Side-chain substitutions in an antibody Fv modelled against a DUF4625 protein

The binder covers a surface of β-strands and adjoining loops, where aromatic and aliphatic side chains lie among charged ones and exposed backbone. This surface belongs to the target, a DUF4625 domain-containing protein from an Ignavibacteria bacterium. All structures and binding effects described here are computed predictions, and none is an experimental measurement.

Target sequence: MRMILISFFLPLLFLSCSREKQVDFRIYDLDIYSIPIDEESTQQEVYASAKVEGFKTISENGNYKFHILLEADLITPDNKVVQSIARLDTTGVQSEKFGKYLNLEVSFILDEKYPLGKYQILLRGKDLMNNKVSEKRQEFTLD

Starting Fv: VH: EVQLQESGAELMKPGASVKISCKATGYGSNRGSFEWIKQRPGHSLEWIGEINPKSGSAYYNEKVKGKVTFTADASSNTAYMQLSSLTSEDSAVYYCARAAGGNVYWGQGTTLTVSS VL: DIELTQSPATLSVTPGDSVSLSCRASQSVVSNLHWYQQKSHESPRLLIKYASRSISGIPSRFSGSGSGTDFTLSINSVETEDFGVYFCQQIYYGPPTFGGGTKLDIK

Here is the predicted structure of the unmutated complex.
């Protein structure tokens, strides 16, 4: 009777250890910077790059398919919101079932009507395979 | 401009440990993760991993699991890579790198020689 | 891990020639591919990011093209300072991976 309880516990421990590679869907390491379009332009292109991990995959012909939507909202210094000023809809296939992180980037142009100052980007991610969401907010200075 | 300064060359015996540092200076050098890249003579570049100095989050290439440990000090804008249980396969130049302002800046490289 | 195959392994040219260097990925990396130059005894220098995006301070004779699995670095009118090794790097999937390099030699 006592030996049977020990045997049941060992299989559960092995199952727990085998799941170490699947993490929750998240966006991390958001980095925002801007660059003038050219040296004479008052227009700047803003880049928002981030890492994405924990996305679901679906098996397809020996590969694993994923589908991620990334959207950026701009918050101006006077707290106006420009919703979905940039969008990336990316689909890919990979050879491993558990996704390594992805490096993704969105960009948009701000013309001269946008005053210099402190802005925010709200980067919103959606895993289109299971509808899980993650978001990250970061301030940047347009100067 | 951003500059990355690595610690000096190291000559080590097998089985030892070594810690290489990378200090970032210059305007805009306080963003992004520090990346570490290995280059053995006659070989290409191999990404070892990265550490975000603000969060302390580290990501390692699976090939270096258990060999390498990253730490960072956000206040001094410095990252560290420790290699343990050194073998001759660890003899290489080790670069740190960091993205900033739309560019990627590289340290000068730290030559590690592991010799019996 | 994503394998990047660069060709040719070595390319011998005379200054003034125009050249193209190839990088082929084992699967699509979209446009998330960087090009680096490494001169003898120096650290790498970023030339092109995201397949075709120019870098401040890099001469305009360097340009990049391609997407998916096939990428090209072009150098119009090679100068003596351009000799060295050129690496591609994919950054779409972690871990980032590098190609084996193309050595650009003087003829």
């Amino acid at each position: 009777m006592r030996m049977i309880l020990i045997s049941f516990f060992l299989p559960l421990l092995f199952l727990s250890c085998s799941r170490e590679k699947q993490v929750d869907f998240r966006i991390y390491d958001l980095d925002i910077y801007s660059i003038p379009i050219d040296e004479e332009s008052t227009q700047q292109e803003v880049y928002a790059s981030a890492k994405v991990e924990g996305f679901k995959t679906i098996s397809e012909n020996g590969n694993y398919k994923f589908h991620i939507l990334l959207e950026a909202d701009l918050i101006t210094p006077d707290n106006k919101v420009v919703q979905s000023i940039a969008r990336l809809d990316t689909t890919g296939v990979q050879s491993e079932k558990f996704g390594k992180y992805l490096n993704l980037e969105v960009s948009f142009i701000l013309d001269e009507k946008y005053p210099l100052g402190k802005y925010q980007i709200l980067l919103r991610g959606k895993d289109l395979m299971n509808n899980k969401v993650s978001e990250k907010r970061q301030e940047f200075t347009l100067d | 401009e951003v500059q990355l300064q690595e610690s000096g060359a190291e000559l080590m015996k097998p089985g030892a440990s070594v810690k290489i540092s990378c200090k970032a200076t210059g305007y805009g050098s306080n963003r992004g993760s520090f990346e570490w890249i290995k280059q053995r003579p006659g070989h290409s570049l191999e990404w070892i991993g990265e550490i975000n100095p603000k969060s302390g989050s580290a990501y390692y290439n699976e090939k270096v699991k258990g060999k390498v440990t990253f730490t960072a000090d956000a206040s001094s804008n410095t990252a560290y890579m420790q290699l343990s249980s050194l073998t001759s396969e660890d003899s290489a130049v080790y670069y740190c790198a960091r993205a900033a302002g739309g560019n990627v800046y590289w340290g000068q490289g730290t030559t590690l020689t592991v010799s019996s | 891990d994503i394998e990047l195959t660069q060709s040719p392994a070595t390319l011998s040219v005379t200054p003034g020639d125009s050249v193209s260097l190839s990088c082929r990925a084992s699967q699509s990396v979209v446009s998330n591919l960087h090009w680096y130059q490494q001169k003898s005894h120096e650290s790498p220098r970023l030339l092109i990011k995201y397949a075709s995006r120019s870098i401040s301070g890099i001469p305009s004779r360097f340009s990049g093209s391609g997407s998916g699995t096939d990428f090209t670095l072009s150098i119009n009118s090679v100068e003596t300072e351009d000799f060295g090794v050129y690496f591609c790097q994919q950054i779409y999937y972690g871990p980032p991976t590098f190609g084996g390099g193309t050595k650009l030699d003087i003829k």

HC and LC mark residues of the binder's heavy and light chains, and numbering is sequential along each chain.

In the starting model, CDR-L3 forms backbone hydrogen bonds with target Y101 and N103, while LC Y92 and LC Y93 rest against target F66 and L102. HC S33 and HC N52 hydrogen-bond to target D29. Salt bridges join HC E50 to target K51, LC D1 to target K100, and LC R53 to target E105. Each variant is built on the running best, initially the starting Fv, and compared with it.

Variant 1. LC Y92N, in CDR-L3, is predicted to weaken binding greatly. The tyrosine lies against target F66, L102 and L104, hydrogen-bonds to target T90, and pairs its backbone with that of target N103. The variant cannot be placed reliably on the target, so its contacts are unknown. A small polar amide is probably a poor cover for this hydrophobic patch, and the tyrosine is kept.

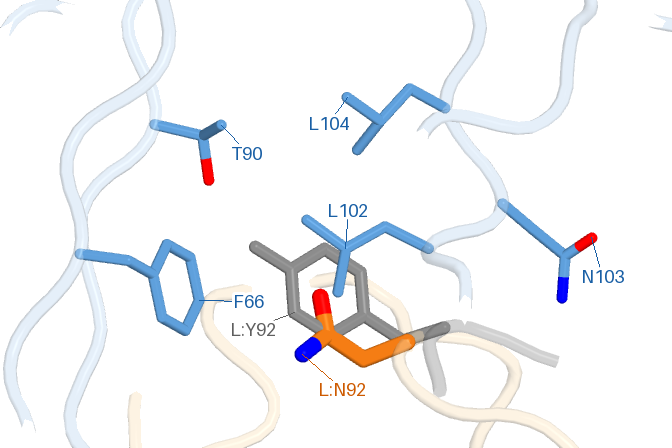
LC Y92N near target F66, T90, L102, N103 and L104, with the old side chain in gray, the new one in orange and target residues in blue. Dashes in these pictures mark polar contacts in a single prediction; the discussion ignores those that don't recur across predictions.

Variant 2. LC R53W together with LC Y92V ranks far lower. In CDR-L2, the arginine rests against target Y47 and forms the salt bridge with target E105, which a neutral tryptophan cannot make. At LC 92, valine is hydrophobic but has much less reach than tyrosine. No dependable model of the complex emerges, and the loss cannot be divided between the substitutions. Neither is retained.

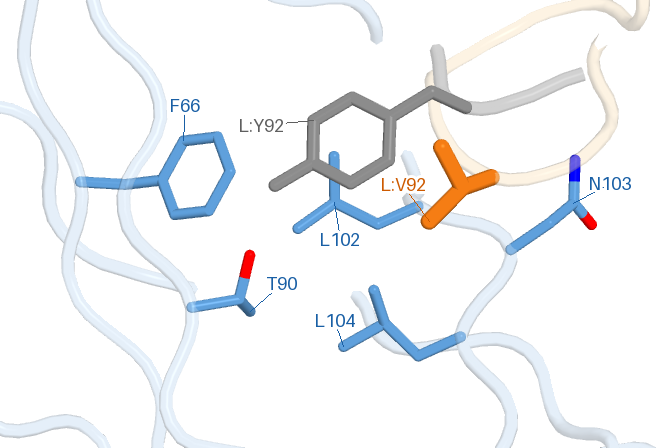
LC Y92V beside target F66, T90, L102, N103 and L104.

Variant 3. LC Y92M is predicted to be harmful. Methionine preserves the backbone pairing with target N103, but gives up the tyrosine's packing against target F66, L102 and L104 and its hydrogen bond to target T90. The backbone link alone is apparently not enough, and a flexible side chain may settle poorly on this patch. The starting Fv remains the running best.

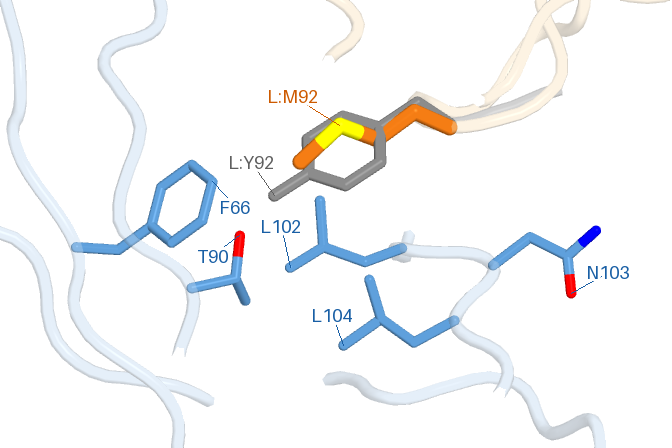
LC Y92M with target F66, T90, L102, N103 and L104.

Variant 4. The pairing of LC Q27W with LC Y92V is predicted to weaken binding sharply. The CDR-L1 glutamine hydrogen-bonds to the backbone of target V93, an interaction that a bulky indole may not reproduce. The binding arrangement is again too uncertain to yield contacts, and the variant is dropped. Valine at LC 92 is common to variants 2 and 4, which makes it a suspect, although it is not tested alone.

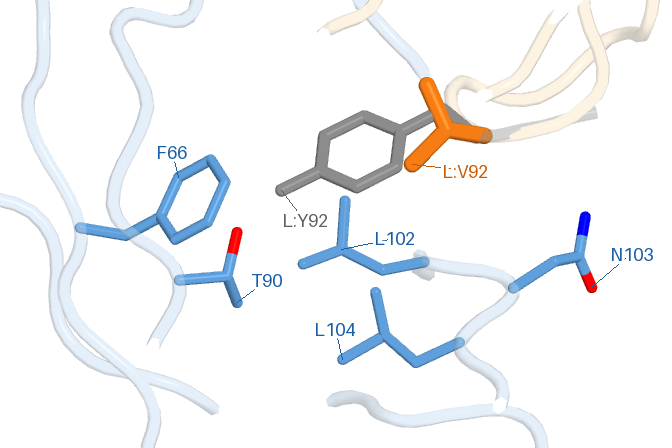
LC Y92V and the surrounding target residues F66, T90, L102, N103 and L104.

Variant 5. HC G32N combined with LC Y92L ranks higher. In CDR-H1, the glycine has no persistent target contact, whereas asparagine lies against target Y33. The leucine keeps the packing with target L102 and the backbone pairing with target N103, but loses target F66, T90 and L104.

Elsewhere, HC Y59 gains contact with target D29 and K51. LC Q27 and LC Y93 release the backbone of target V93, and LC Q27 bonds to target S95 instead. The added HC contacts may outweigh those lost at LC 92, or leucine may let the Fv sit better, so neither substitution can be credited alone. Both are carried forward.

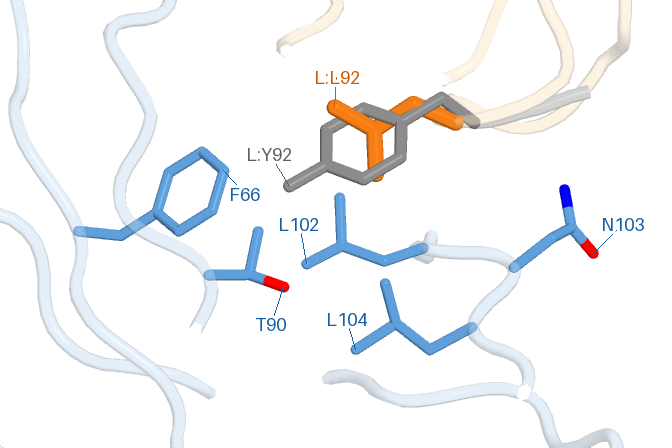
LC Y92L next to target F66, T90, L102, N103 and L104.

Variant 6. LC G94S, in CDR-L3, is predicted to weaken binding. Serine retains the glycine's backbone pairing with target Y101 and adds contact with target K100 and Y101, but the Fv shifts on the target. Where two backbones approach so closely, even a small side chain may force an unfavorable adjustment. Glycine stays.

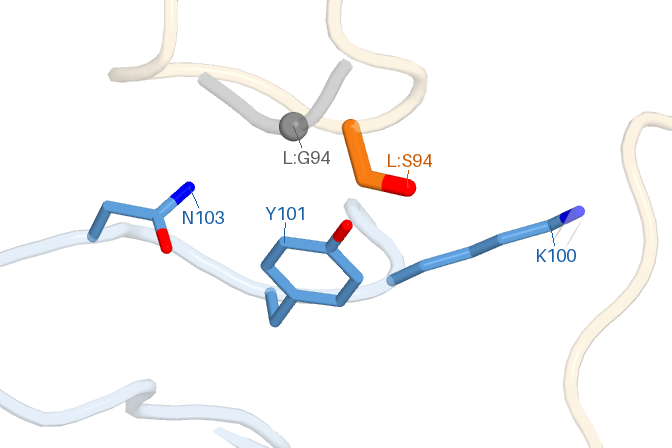
LC G94S near target K100, Y101 and N103.

Variant 7. With HC N30I and HC G101F, the Fv ranks lower. In CDR-H1, asparagine and isoleucine alike only graze target Y33. In CDR-H3, the glycine makes light contact with target Y33, I35 and Y47, while phenylalanine lies against target I35 and P36. The added hydrophobic contact does not explain the decline. Losing the glycine's backbone freedom may matter, but the substitutions are not separated, and both are discarded.

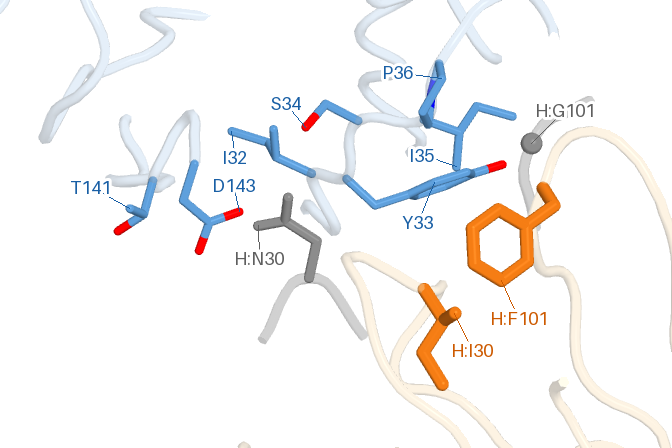
HC G101F and HC N30I with target I32, Y33, S34, I35, P36, T141 and D143.

Variant 8. LC V30F is predicted to be very harmful. This CDR-L1 valine skims target T90, T91 and G92, and phenylalanine does no more than skim target T91, G92 and V93. The Fv moves, and HC Y59 loses contact with target K51. The ring seems to find no pocket on this stretch of strand and to displace the binder instead. Valine is kept.

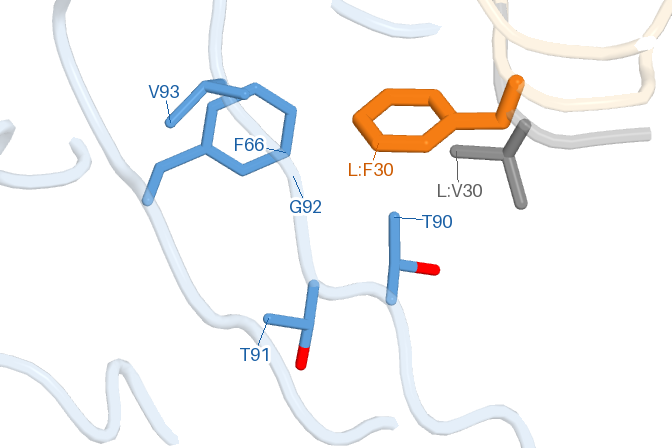
LC V30F alongside target F66, T90, T91, G92 and V93.

Variant 9. LC Y93R, in CDR-L3, ranks far below the running best. The tyrosine nestles against target F66, Q94 and L102. Arginine contacts and hydrogen-bonds to target Q94 but leaves both hydrophobic residues, and the bond from LC Q27 to target S95 also disappears. A new polar interaction appears to be poor compensation for aromatic packing here, and the substitution is not adopted.

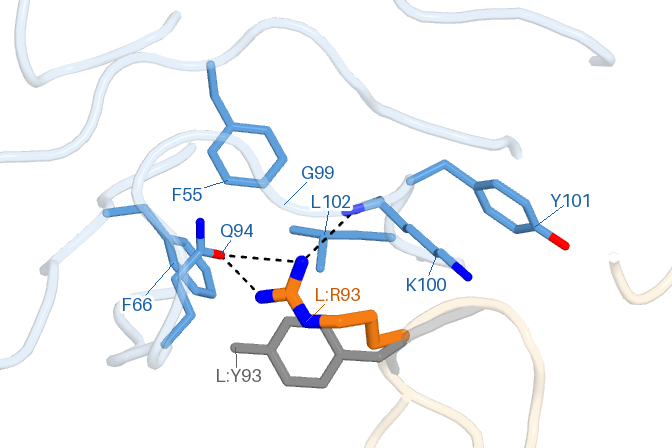
LC Y93R among target F55, F66, Q94, G99, K100, Y101 and L102.

Variant 10. HC N103H is predicted to strengthen binding. Neither asparagine nor histidine at this CDR-H3 position holds a lasting contact with the target, so the contacts do not account for the gain. An indirect effect on the shape of the loop is possible. The histidine joins the running best.

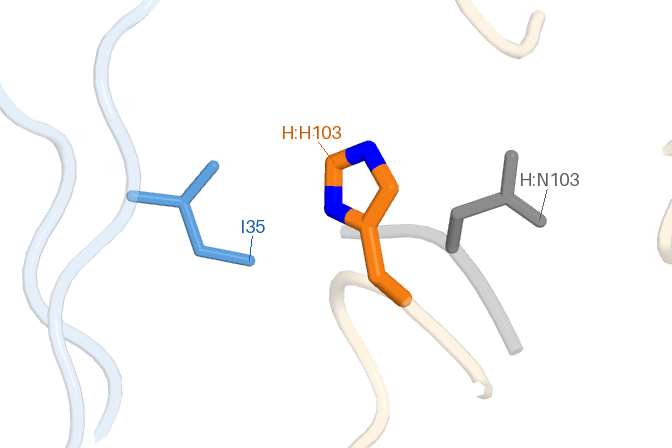
HC N103H with target I35.

Variant 11. HC G101Y is predicted to weaken binding substantially. The glycine's light contact with target Y33 and Y47 gives way to tyrosine packing against target I35. HC Y27 gains a hydrogen bond to the backbone of target D143, and HC R31 gains a salt bridge with the same residue. These gains leave the result unexplained. Together with variant 7, it suggests that this part of CDR-H3 accommodates an aromatic ring poorly, and glycine remains.

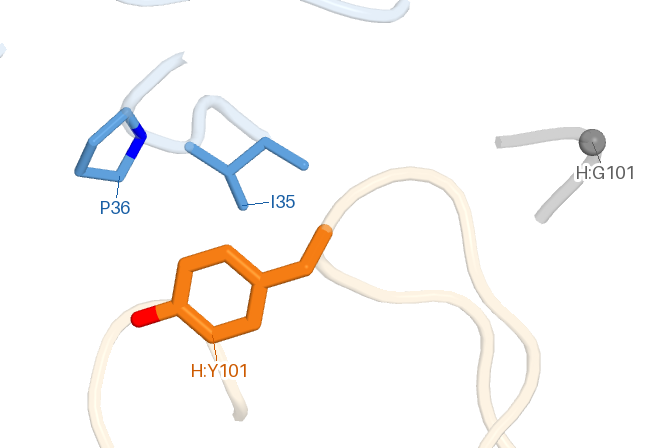
HC G101Y near target I35 and P36, with the old binder superimposed on the new pose.

Variant 12. LC I91R ranks lower. Both the old and the new CDR-L3 residue make only marginal contact with target N103, so the interface offers no direct explanation. A long, charged side chain may disturb local packing within the Fv without finding a partner on the target. Isoleucine is retained.

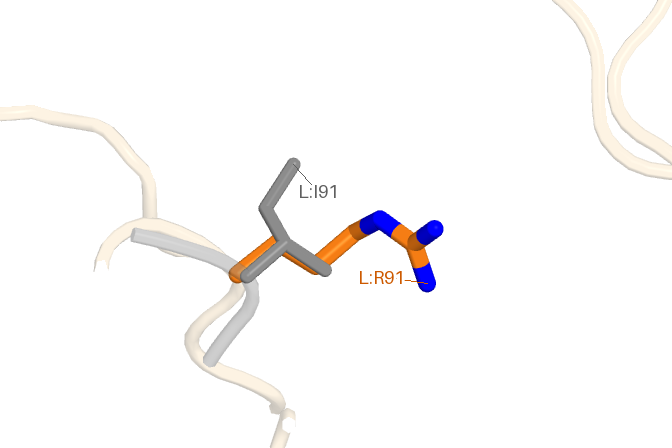
LC I91R, with no target residue close enough to be drawn.

Variant 13. LC L92M is predicted to be harmful. The backbone pairing with target N103 survives, but the side chain moves from target L102 to target F66. HC R31 takes over contact with target Y33 from HC N32, which now hydrogen-bonds to target D31, and HC E62 gains a salt bridge with target K100. Methionine thus ranks below both tyrosine and leucine in direct comparisons, and each time it lacks their contact with target L102. That contact may be the important one, and leucine stays.

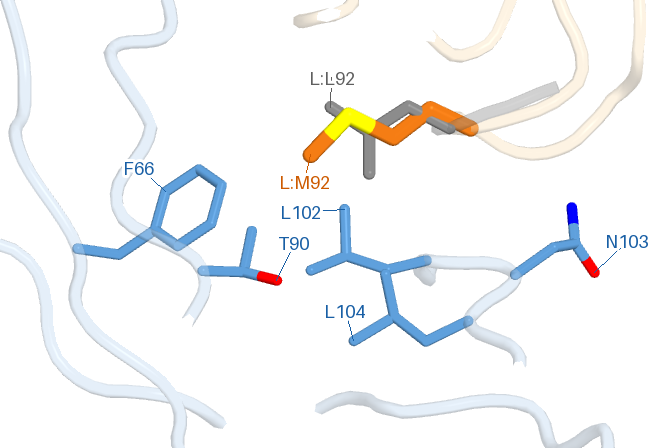
LC L92M beside target F66, T90, L102, N103 and L104.

Variant 14. HC N32G with LC L92Y, which restores the starting residues at both positions, ranks far lower. The tyrosine recovers its packing with target F66 and L104 and its hydrogen bond to target T90, while keeping target L102 and N103. However, glycine gives up target Y33, the Fv shifts, and the backbone of HC S33 loses a hydrogen bond to target D31. A richer set of contacts at LC 92 therefore does not guarantee a better modelled complex. The asparagine and leucine are kept, with their separate contributions still unresolved.

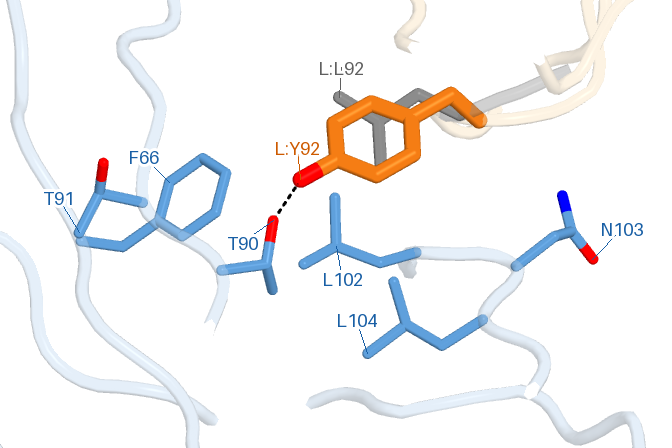
LC L92Y with target F66, T90, T91, L102, N103 and L104.

Variant 15. HC S33R is predicted to be harmless, ranking about level with the running best. In place of the CDR-H1 serine's backbone hydrogen bond to target D31, arginine forms salt bridges with target D29 and D31 and bonds to the backbone of target D29. It also comes close to the positive charge of target K51, and HC R31 replaces HC N32 against target Y33. Attraction to the aspartates may be offset by repulsion from the lysine and the cost of removing water from charged groups. The running best keeps serine.

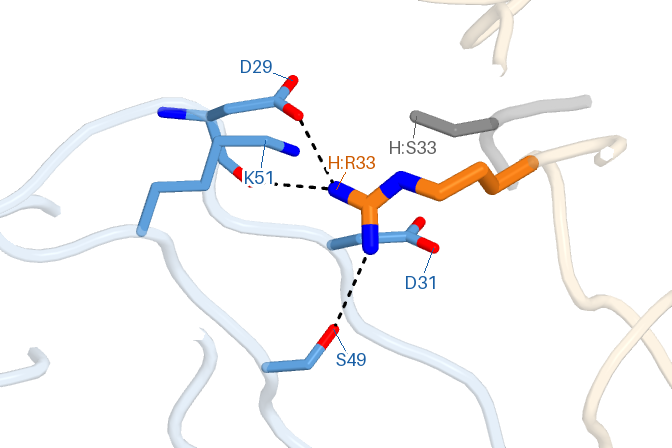
HC S33R near target D29, D31, S49 and K51.

Variant 16. HC A100P, in CDR-H3, is predicted to be helpful. Alanine contacts only target Y33, whereas proline also reaches target I35 and Y47. In CDR-H1, HC S29 gains a hydrogen bond to target T141, and HC N30 settles against that residue and bonds to its backbone. The compact ring probably suits the aromatic and aliphatic surface while steadying the loop. Proline is carried forward.

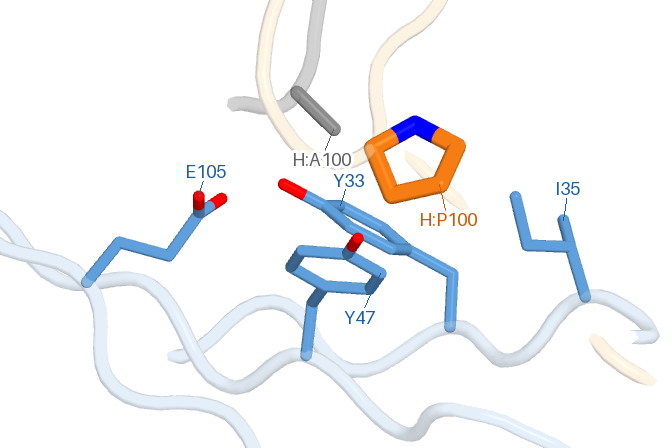
HC A100P with target Y33, I35, Y47 and E105.

Variant 17. HC P100F together with LC I91L ranks lower. Phenylalanine keeps contact with target Y33 and Y47 but loses target I35, and the hydrogen bonds from HC S29 to target T141 and D143 disappear. At LC 91, leucine makes the same backbone hydrogen bond to target N103 as isoleucine. The contact changes point toward the loss of proline, although an effect of the leucine cannot be excluded. Neither substitution is kept.

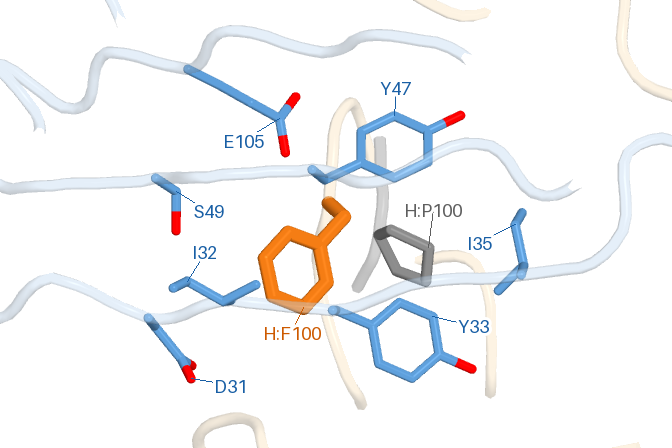
HC P100F among target D31, I32, Y33, I35, Y47, S49 and E105.

The best design overall is variant 16, which carries HC G32N, HC A100P, HC N103H and LC Y92L. It ranks far above the starting Fv, and its interface is predicted with confidence.

Final Fv: VH: EVQLQESGAELMKPGASVKISCKATGYGSNRNSFEWIKQRPGHSLEWIGEINPKSGSAYYNEKVKGKVTFTADASSNTAYMQLSSLTSEDSAVYYCARAPGGHVYWGQGTTLTVSS VL: DIELTQSPATLSVTPGDSVSLSCRASQSVVSNLHWYQQKSHESPRLLIKYASRSISGIPSRFSGSGSGTDFTLSINSVETEDFGVYFCQQILYGPPTFGGGTKLDIK

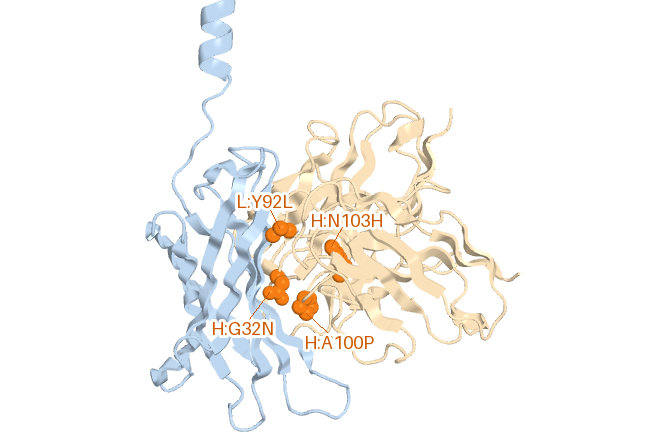
The whole final complex, with the target in pale blue, the binder in pale orange and the side chains that differ from the start as orange spheres.

On the LC side, the predictions favor a CDR-L3 that bonds to the backbone of target Y101 and to target N103 while covering the neighboring hydrophobic patch. This means tyrosine at LC 93 against target F66 and L102, glycine at LC 94, and a hydrophobic residue at LC 92 that reaches target L102. Leucine serves there in combination with HC N32.

On the HC side, they favor compact proline at HC 100 against target Y33, I35 and Y47, glycine at HC 101 and, for reasons the contacts do not reveal, histidine at HC 103. Small polar residues in CDR-H1 complete this side, with HC N32 and HC S33 at target D31 to Y33, and HC S29 and HC N30 at target T141 and D143. The final model also has salt bridges from HC E50 to target K51, LC D1 to target K100, and LC K49 and LC R53 to target E45, though none of these binder residues is tested alone.

The predictions argue against aromatic bulk at LC 30 and HC 101, arginine at LC 91 and LC 93, serine at LC 94, and asparagine, methionine or probably valine at LC 92. Arginine at HC 33 brings no net predicted gain. In these models, the target favors side chains that fit its surface and preserve the placement of both chains over those that merely add local contacts.